# An antibody Fv against a DinB-like domain

Let's begin with the surface our antibody covered on its target, a DinB-like domain-containing protein from Planctomycetota. It took in helices bearing charged and hydrophobic side chains, a loop rich in proline and basic residues, and a loop containing neighbouring histidines. Nothing here was measured: all structures and outcomes are predictions.

The target: MKRSEAFSIQEEADFLQALLQEIESVCQDFQQISQADPKISGWSVGQHCEHILKADRLNLRAIRVLLEGGGEPVQEEQAPHPILKVGVIPRGVAEAPRFVLPKGSPDQEQLGILVQRVLTDWNEIRNQVLQSGKAESGESRRGISHHELGLLDIVSWVRFARIHTEHHLIIIRAIRGTIA

The starting Fv: VH: QVQLLESGGKLVKPGGSLRLSCAASGFDFEDYDMIWIRQAPGKGLEWISYINDDGSRIIYADSLMGRFTISRDNAKNSLYLQMNSLRTEDTAVYYCAREGSSDNSDVTPDDAIDHWGQGTLVTVSS VL: DIVMTQSPLSLPVTPGEPASISCRSSQSSSNFFSPVNIEWYLQKPGQSPQLLIYLVLIRYSGVPDRFSGSGSGTDFTLKISRVEAEDAGVYYCMQEFGQRDTFGGGTKVEIK

Backbone model:
Amino acid sequence: MKRSEAFSIQEEADFLQALLQEIESVCQDFQQISQADPKISGWSVGQHCEHILKADRLNLRAIRVLLEGGGEPVQEEQAPHPILKVGVIPRGVAEAPRFVLPKGSPDQEQLGILVQRVLTDWNEIRNQVLQSGKAESGESRRGISHHELGLLDIVSWVRFARIHTEHHLIIIRAIRGTIA
Amino acid sequence: QVQLLESGGKLVKPGGSLRLSCAASGFDFEDYDMIWIRQAPGKGLEWISYINDDGSRIIYADSLMGRFTISRDNAKNSLYLQMNSLRTEDTAVYYCAREGSSDNSDVTPDDAIDHWGQGTLVTVSS
Amino acid sequence: DIVMTQSPLSLPVTPGEPASISCRSSQSSSNFFSPVNIEWYLQKPGQSPQLLIYLVLIRYSGVPDRFSGSGSGTDFTLKISRVEAEDAGVYYCMQEFGQRDTFGGGTKVEIK
Repeated sequence: MKRSEAFSIQEEADFLQALLQEIESVCQDFQQISQADPKISGWSVGQHCEHILKADRLNLRAIRVLLEGGGEPVQEEQAPHPILKVGVIPRGVAEAPRFVLPKGSPDQEQLGILVQRVLTDWNEIRNQVLQSGKAESGESRRGISHHELGLLDIVSWVRFARIHTEHHLIIIRAIRGTIA
Repeated sequence: QVQLLESGGKLVKPGGSLRLSCAASGFDFEDYDMIWIRQAPGKGLEWISYINDDGSRIIYADSLMGRFTISRDNAKNSLYLQMNSLRTEDTAVYYCAREGSSDNSDVTPDDAIDHWGQGTLVTVSS
Repeated sequence: DIVMTQSPLSLPVTPGEPASISCRSSQSSSNFFSPVNIEWYLQKPGQSPQLLIYLVLIRYSGVPDRFSGSGSGTDFTLKISRVEAEDAGVYYCMQEFGQRDTFGGGTKVEIK
């Protein structure tokens, strides 16, 4: 089963890039970081940004390990997890682990540092990610395990990072739109 | 150099209370999440409590059943563990430990426990 | 309610020989959106624990490359390719399951 046929590495990487740039722009508008709407989410805009950036730093680290030849063989007969297949995370499906949870209130300086770290990490590996989308002849792909999604190869990790980042950005946009 | 120095461990009778302290130095304490871990004599490690860098999030192991309270004072670079209703099974060396944070650590990976104190012994016995 | 089971409990090893330590979690999925994060710690005699491996397979800074981690699902392994005298101690795995951490019971590595 060819998992890469369902997901274009070029499209996913480009999409993730654009979403990270949007997060950078949101984080630079410090008046908006503390905005919240309890009818939409228990987190403020800044808290969603912090969560996205912490999660993406972990996701990018997993991708970097795979680029360096780490991980475990991926079984070819595995179908993608429904979240990866559909491309959407339903609200309330799973919990965020504690190490990606935001602080009780947004910290503007730390958020600026974190967004620059994530952008730097992504920019360092982006071209290698695009090149890795080519299947190696006659071999198994390698993966890093995700708690909910199972063993993910590079393309699947990039797609998950994009799906998760987009999920929270949709919430951010909703909060900001109710204040406009 | 990162240092974590626990204090306050002593002999206490069952049902008693005790407050442990951990003095931190060599790093910006307010930027790090902190944890308490214990090790009963001759036994393994047991994670018991977590507090994030600004104190807004606190988590306890289920085994504590509400008897312990973690707190921090960032102005004093100090972490605390208030232990109440102590039982003999609470006898252990208590370690103060630092977790890395993805938002402020340049070498600390994925909230791993990268520095541990030397521990302080709490003995609960009649 | 996750249990981390290590084996063996005690592992005598001749210097220069390989060693392998297993860690098994009671659950393979916990409904958390994160990479599986298994960490390995070494507690040398009379010392506090020290971090060796995180994210299943990444060595912490300064850890020799004779240490390696692997695994997926519920089964994880720490390997030492050529054991040295300084590797003696008790090895613990730990899994971060969203909100809480759980240590394995430990494996005592003794150098013969």

I'll mark binder residues HC or LC, for heavy or light chain, numbered sequentially along each; unmarked residues are the target's. Each mutant was built on the best design so far, the baseline, and compared with it.

## 1. HC Pro109His

If HC Pro109His was made, predicted binding was far worse. Both side chains only grazed Arg61 from CDR-H3. Elsewhere, a hydrogen bond to Arg61 appeared, while backbone bonds to Pro102 and Glu148 disappeared. Proline restricts its backbone, so perhaps it had been holding the loop in shape.

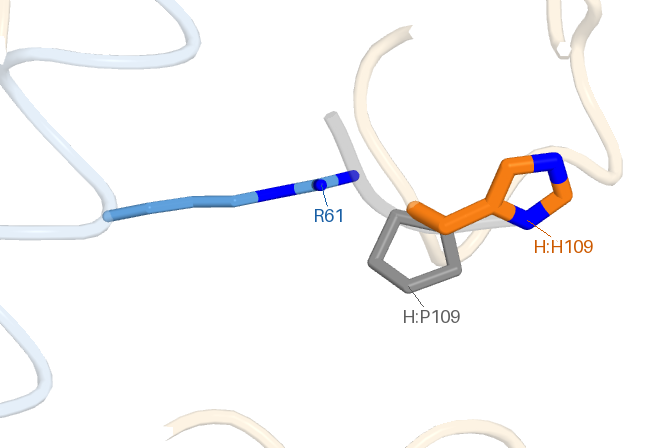
HC Pro109His beside Arg61, with the old side chain gray, the new one orange and target residues blue. Here and below, any dashes link polar atoms that lie close in one sampled model; the text follows the consensus of the predictions, so the two can differ.

## 2. HC Asp103Tyr

With HC Asp103Tyr applied, predicted binding was enhanced. This CDR-H3 aspartate had formed a salt bridge with Lys103 and a backbone hydrogen bond to Arg117. Tyrosine instead hydrogen-bonded to Glu50 and lay against Gln110 and Leu114. A ring with a polar tip seemed to suit this partly greasy, partly charged patch, and the mutant became our baseline.

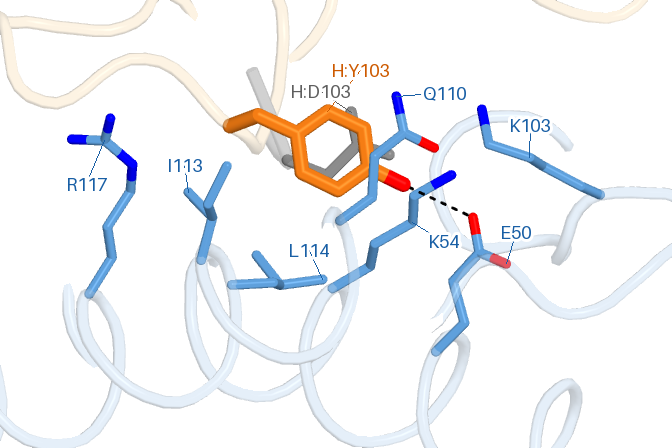
HC Asp103Tyr with Glu50, Lys103, Gln110, Leu114 and Arg117.

## 3. HC Thr108Glu

HC Thr108Glu, against the baseline, came out weaker in the prediction. The CDR-H3 threonine had brushed Arg57 and Arg61, so you might have expected a salt bridge, but glutamate found no lasting partner. HC Asp106 did pair with Arg117, and the contacts left the decline unexplained.

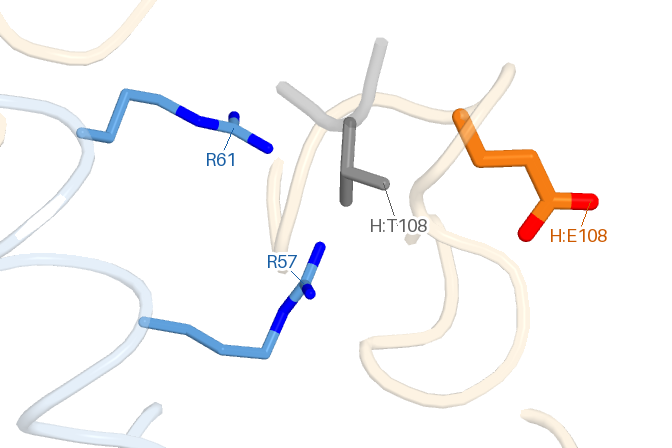
HC Thr108Glu with Arg57 and Arg61.

## 4. LC Phe97Val

When the binder carried LC Phe97Val, its predicted affinity held about steady. The CDR-L3 phenylalanine had rested on His147, a contact the shorter valine lost. Meanwhile, CDR-H3 gained packing and CDR-H2 lost its bonds to Gly104. Either the ring contributed little or these shifts compensated; the baseline kept phenylalanine.

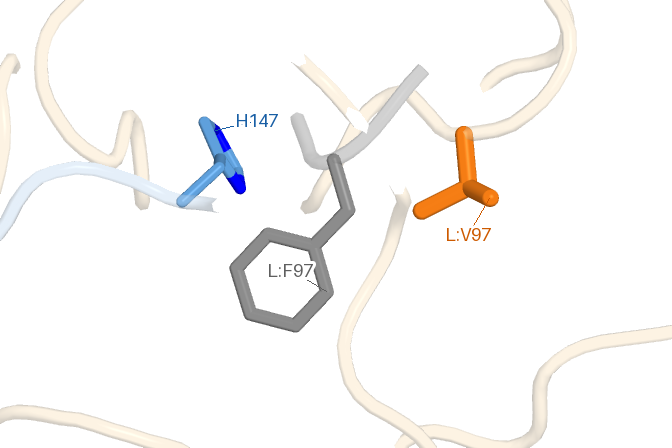
LC Phe97Val beside His147.

## 5. HC Tyr103Glu

If HC Tyr103Glu was introduced, the binder was expected to bind far worse. Glutamate still touched Leu114, and it gained a salt bridge with Lys54 and a backbone bond to Arg117. But it lost the Gln110 packing and put a negative charge near Glu50, tyrosine's former hydrogen-bond partner. Repulsion and poorer packing probably outweighed the gains.

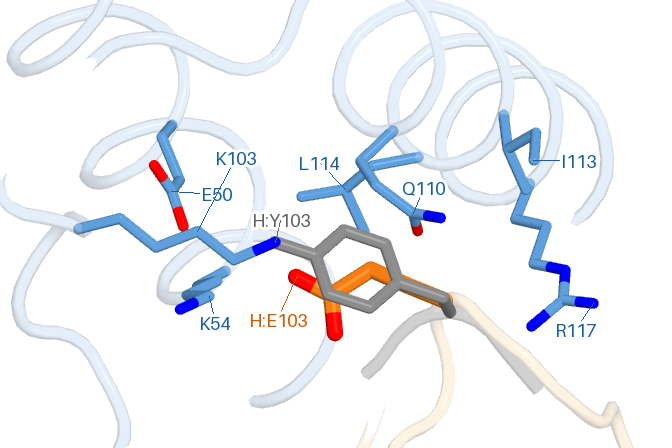
HC Tyr103Glu with Glu50, Lys54, Gln110, Leu114 and Arg117.

## 6. HC Tyr50Arg and LC Pro35Tyr

With HC Tyr50Arg and LC Pro35Tyr applied together, predicted binding was sharply reduced, and the complex could not be modelled reliably. The CDR-H2 tyrosine had leaned on Arg98, where arginine might be repelled. The CDR-L1 proline had nestled against Leu58 and Trp157, where tyrosine might not fit. Either mutation, or both, could have been responsible.

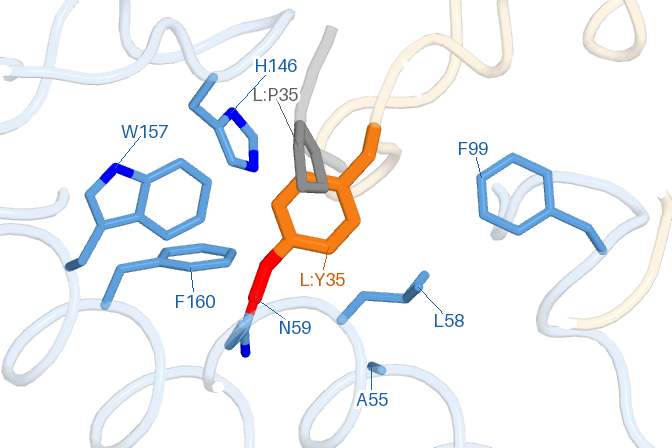
LC Pro35Tyr with Leu58, Trp157 and neighbouring target residues.

## 7. LC Phe32Ser

LC Phe32Ser was predicted to be stronger than the baseline. In CDR-L1, phenylalanine had covered Glu95, Pro97 and His147. Serine retained only the His147 packing and the backbone bond to Glu148. Elsewhere, LC Glu96 met Phe99 as LC Ser34 left it, and HC Ser105 bonded to Arg117. Shedding bulk may have let the loops settle better. We carried this mutation forward.

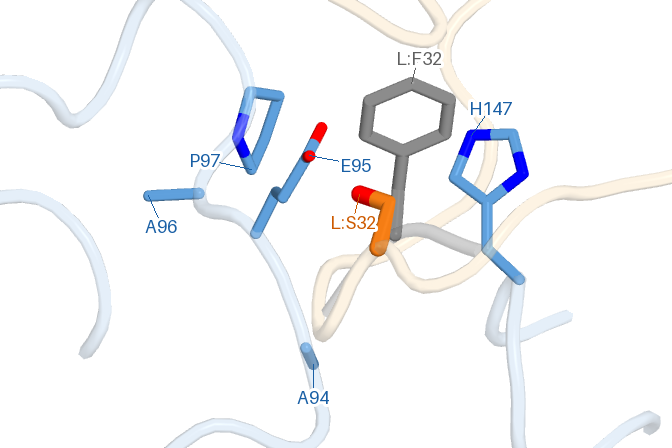
LC Phe32Ser with Glu95, Pro97 and His147.

## 8. HC Tyr103His

When the binder carried HC Tyr103His, its predicted affinity fell. Histidine preserved the packing on Gln110 and Leu114, but hydrogen-bonded to Gln110 in place of Glu50. Being aromatic was apparently not enough; tyrosine's longer reach may have mattered.

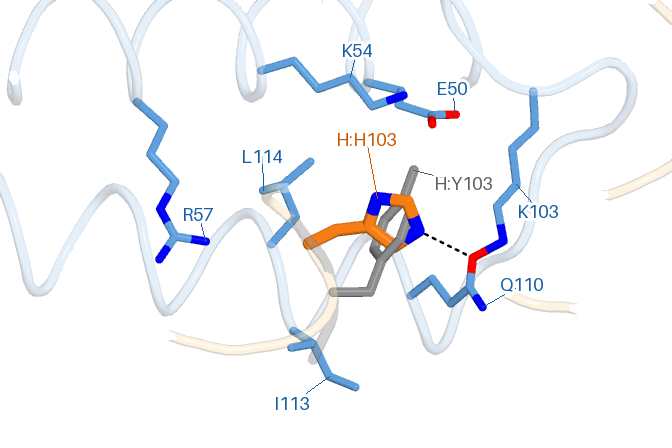
HC Tyr103His with Glu50, Gln110 and Leu114.

## 9. LC Ser29Thr and LC Glu96Leu

If LC Ser29Thr and LC Glu96Leu were both made, predicted binding was about equally good. In CDR-L1, threonine only skimmed His147, which serine had packed against. In CDR-L3, leucine sat on Phe99 as glutamate had, so a greasier partner for that ring brought no evident benefit, though opposing effects could have cancelled. Neither mutation was kept.

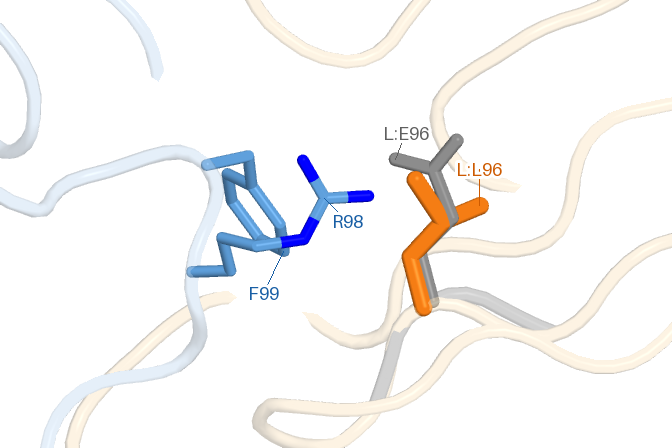
LC Glu96Leu with Arg98 and Phe99.

## 10. LC Phe97Leu

With LC Phe97Leu applied, computed binding was reduced. Leucine stayed against His147, as phenylalanine had, and LC Ser34 regained Phe99. Remember that valine had lost the His147 contact without penalty, albeit on an earlier baseline. Contacts alone did not account for this result.

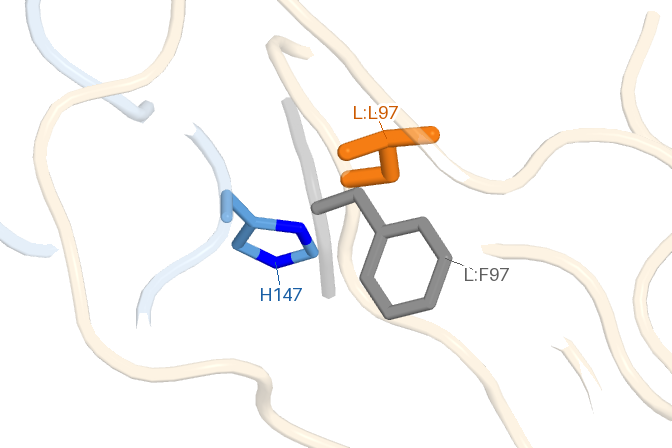
LC Phe97Leu beside His147.

## 11. LC Phe33Asn and LC Val36Asn

LC Phe33Asn with LC Val36Asn was predicted to be far weaker than the baseline, and no trustworthy binding arrangement emerged. The CDR-L1 phenylalanine had been tucked among Ile83, Ile89, Ala94, His146, Glu148 and Phe160. The valine had lain on Ser145 and His147, with a backbone bond to Ser145. Polar amides probably replaced this hydrophobic packing poorly, but we could not separate the two effects.

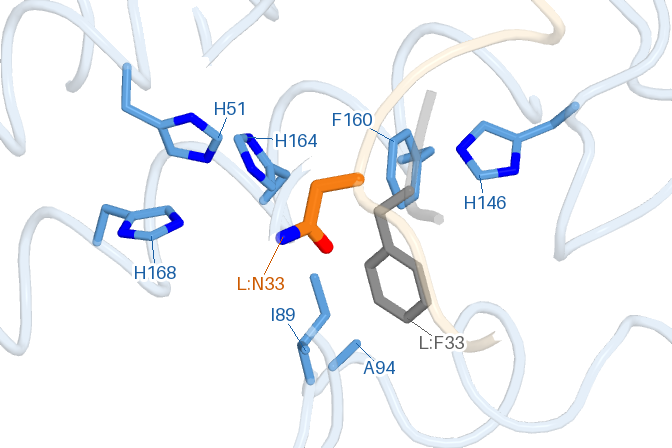
LC Phe33Asn with Ile89, Ala94, His146 and Phe160.

## 12. HC Asn104Gln

When the binder carried HC Asn104Gln, its expected affinity stayed about level. This CDR-H3 residue's backbone hydrogen bond moved from Arg117 to Arg57, and HC Ser105 also let go of Arg117. Because the position bonded through its backbone, a longer amide side chain plausibly mattered little. The baseline retained asparagine.

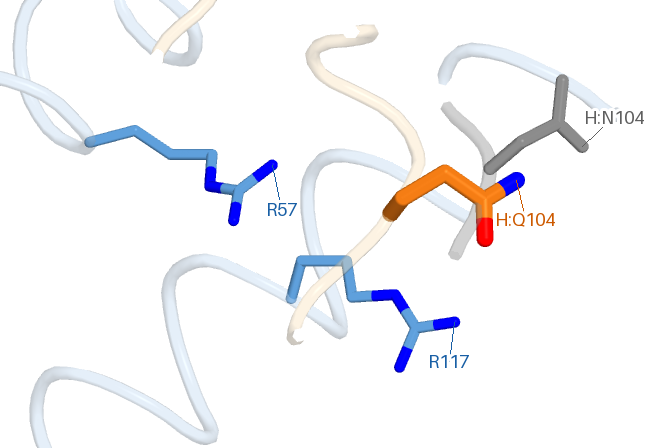
HC Asn104Gln with Arg57 and Arg117.

## 13. HC Tyr103Asp

If HC Tyr103Asp was made, restoring the original residue, modelled binding was far worse. The salt bridge with Lys103 returned, but the Glu50 hydrogen bond and the packing on Gln110 and Leu114 vanished. As with glutamate, an ion pair seemed a poor exchange for the tyrosine ring.

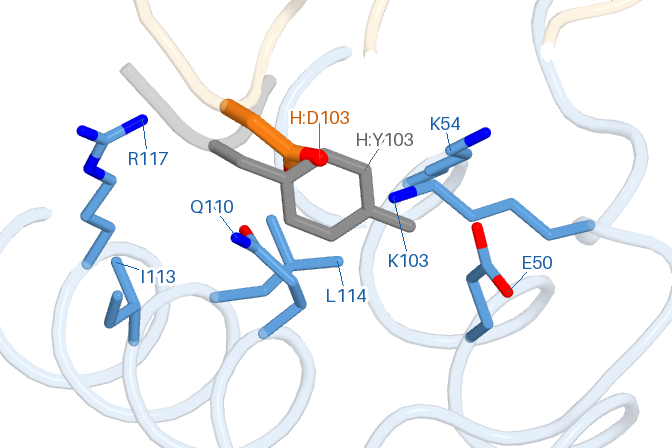
HC Tyr103Asp with Glu50, Lys103, Gln110 and Leu114.

## 14. HC Tyr103Leu

With HC Tyr103Leu applied, predicted binding was diminished. Leucine touched Gln110 and made a backbone bond to Arg117, but missed Leu114 and had no polar group to offer Glu50. Like histidine, it cost less than the acids, suggesting that an uncharged side chain supplied only part of what tyrosine did.

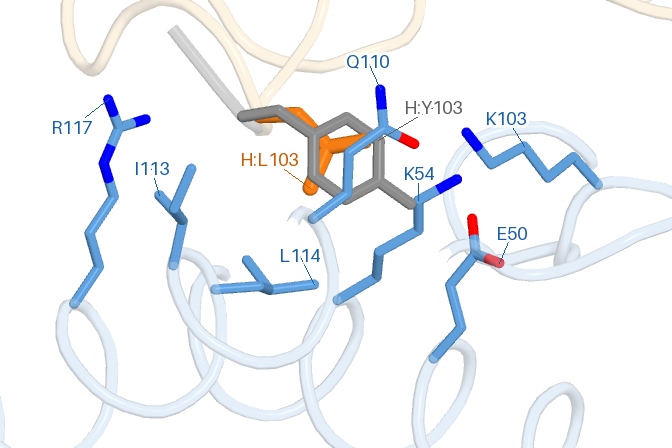
HC Tyr103Leu with Glu50, Gln110, Leu114 and Arg117.

## 15. LC Ser29Val and LC Ser34Ala

LC Ser29Val with LC Ser34Ala was predicted to be stronger than the baseline. Valine traded serine's packing on His147 for glancing contact with His147 and Glu148. Alanine kept the Pro97 packing and the backbone bonds to His146 and His147, none of which required a hydroxyl. Removing polar groups from CDR-L1 may have lowered the cost of shedding water, but the contacts offered no clear explanation, and neither mutation was tested alone. Both entered the baseline.

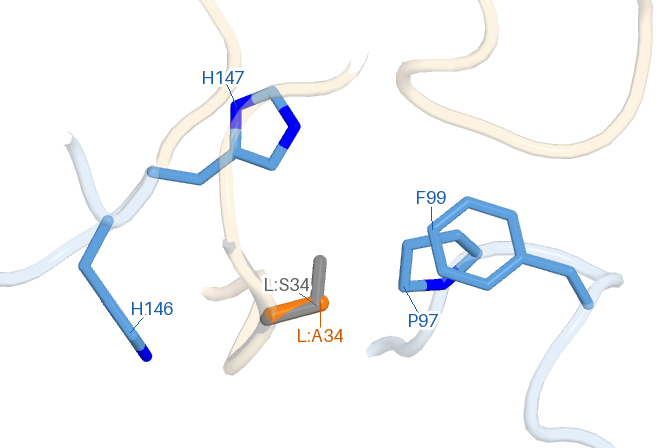
LC Ser34Ala with Pro97, Phe99, His146 and His147.

## 16. HC Tyr50Ile

When the binder carried HC Tyr50Ile, its predicted affinity was essentially unchanged. Isoleucine lay against Arg98 just as tyrosine had, suggesting that a nonpolar surface sufficed here without a ring or hydroxyl. Tyrosine stayed in the baseline.

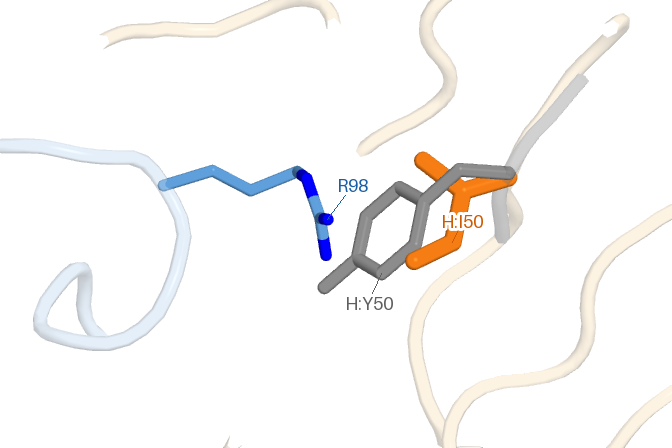
HC Tyr50Ile beside Arg98.

## What the predictions favored

The best design was mutant 15, carrying HC Asp103Tyr, LC Ser29Val, LC Phe32Ser and LC Ser34Ala. It was predicted to bind far better than the starting Fv, with a confidently modelled interface.

Its sequence: VH: QVQLLESGGKLVKPGGSLRLSCAASGFDFEDYDMIWIRQAPGKGLEWISYINDDGSRIIYADSLMGRFTISRDNAKNSLYLQMNSLRTEDTAVYYCAREGSSYNSDVTPDDAIDHWGQGTLVTVSS VL: DIVMTQSPLSLPVTPGEPASISCRSSQSVSNSFAPVNIEWYLQKPGQSPQLLIYLVLIRYSGVPDRFSGSGSGTDFTLKISRVEAEDAGVYYCMQEFGQRDTFGGGTKVEIK

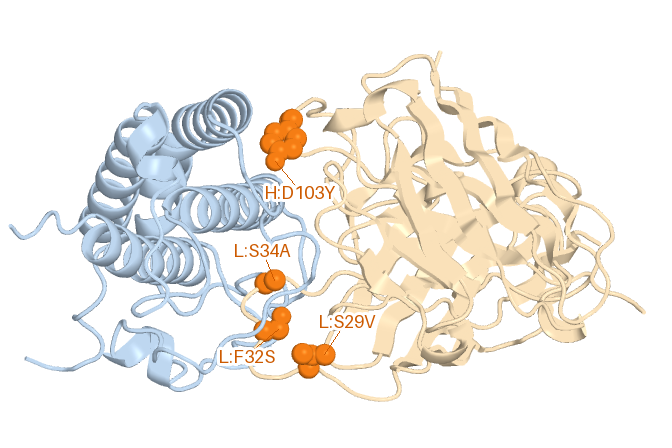
The whole final complex, with the target pale blue, the binder pale orange and side chains that differ from the start as orange spheres.

So what did this target want? The clearest predicted preference was for tyrosine at HC 103, spanning Gln110 and Leu114 and hydrogen-bonding to Glu50. Histidine and leucine fell short there, and acids fell far short.

In CDR-L1, the predictions favored serine over phenylalanine at LC 32, and valine at LC 29 paired with alanine at LC 34. They supported keeping LC Phe33, LC Pro35 and LC Val36 as hydrophobic anchors, although these were only changed in double mutants. Around Arg98, the model placed uncharged packing from HC 50, where isoleucine also served, alongside salt bridges from HC Glu99, LC Glu96 and LC Asp101.

Finally, the predictions favored retaining HC Pro109 and avoiding glutamate at HC 108 and leucine at LC 97. Basic as much of this surface was, they never rewarded adding an acid, and they favored a side chain that fitted the local patch.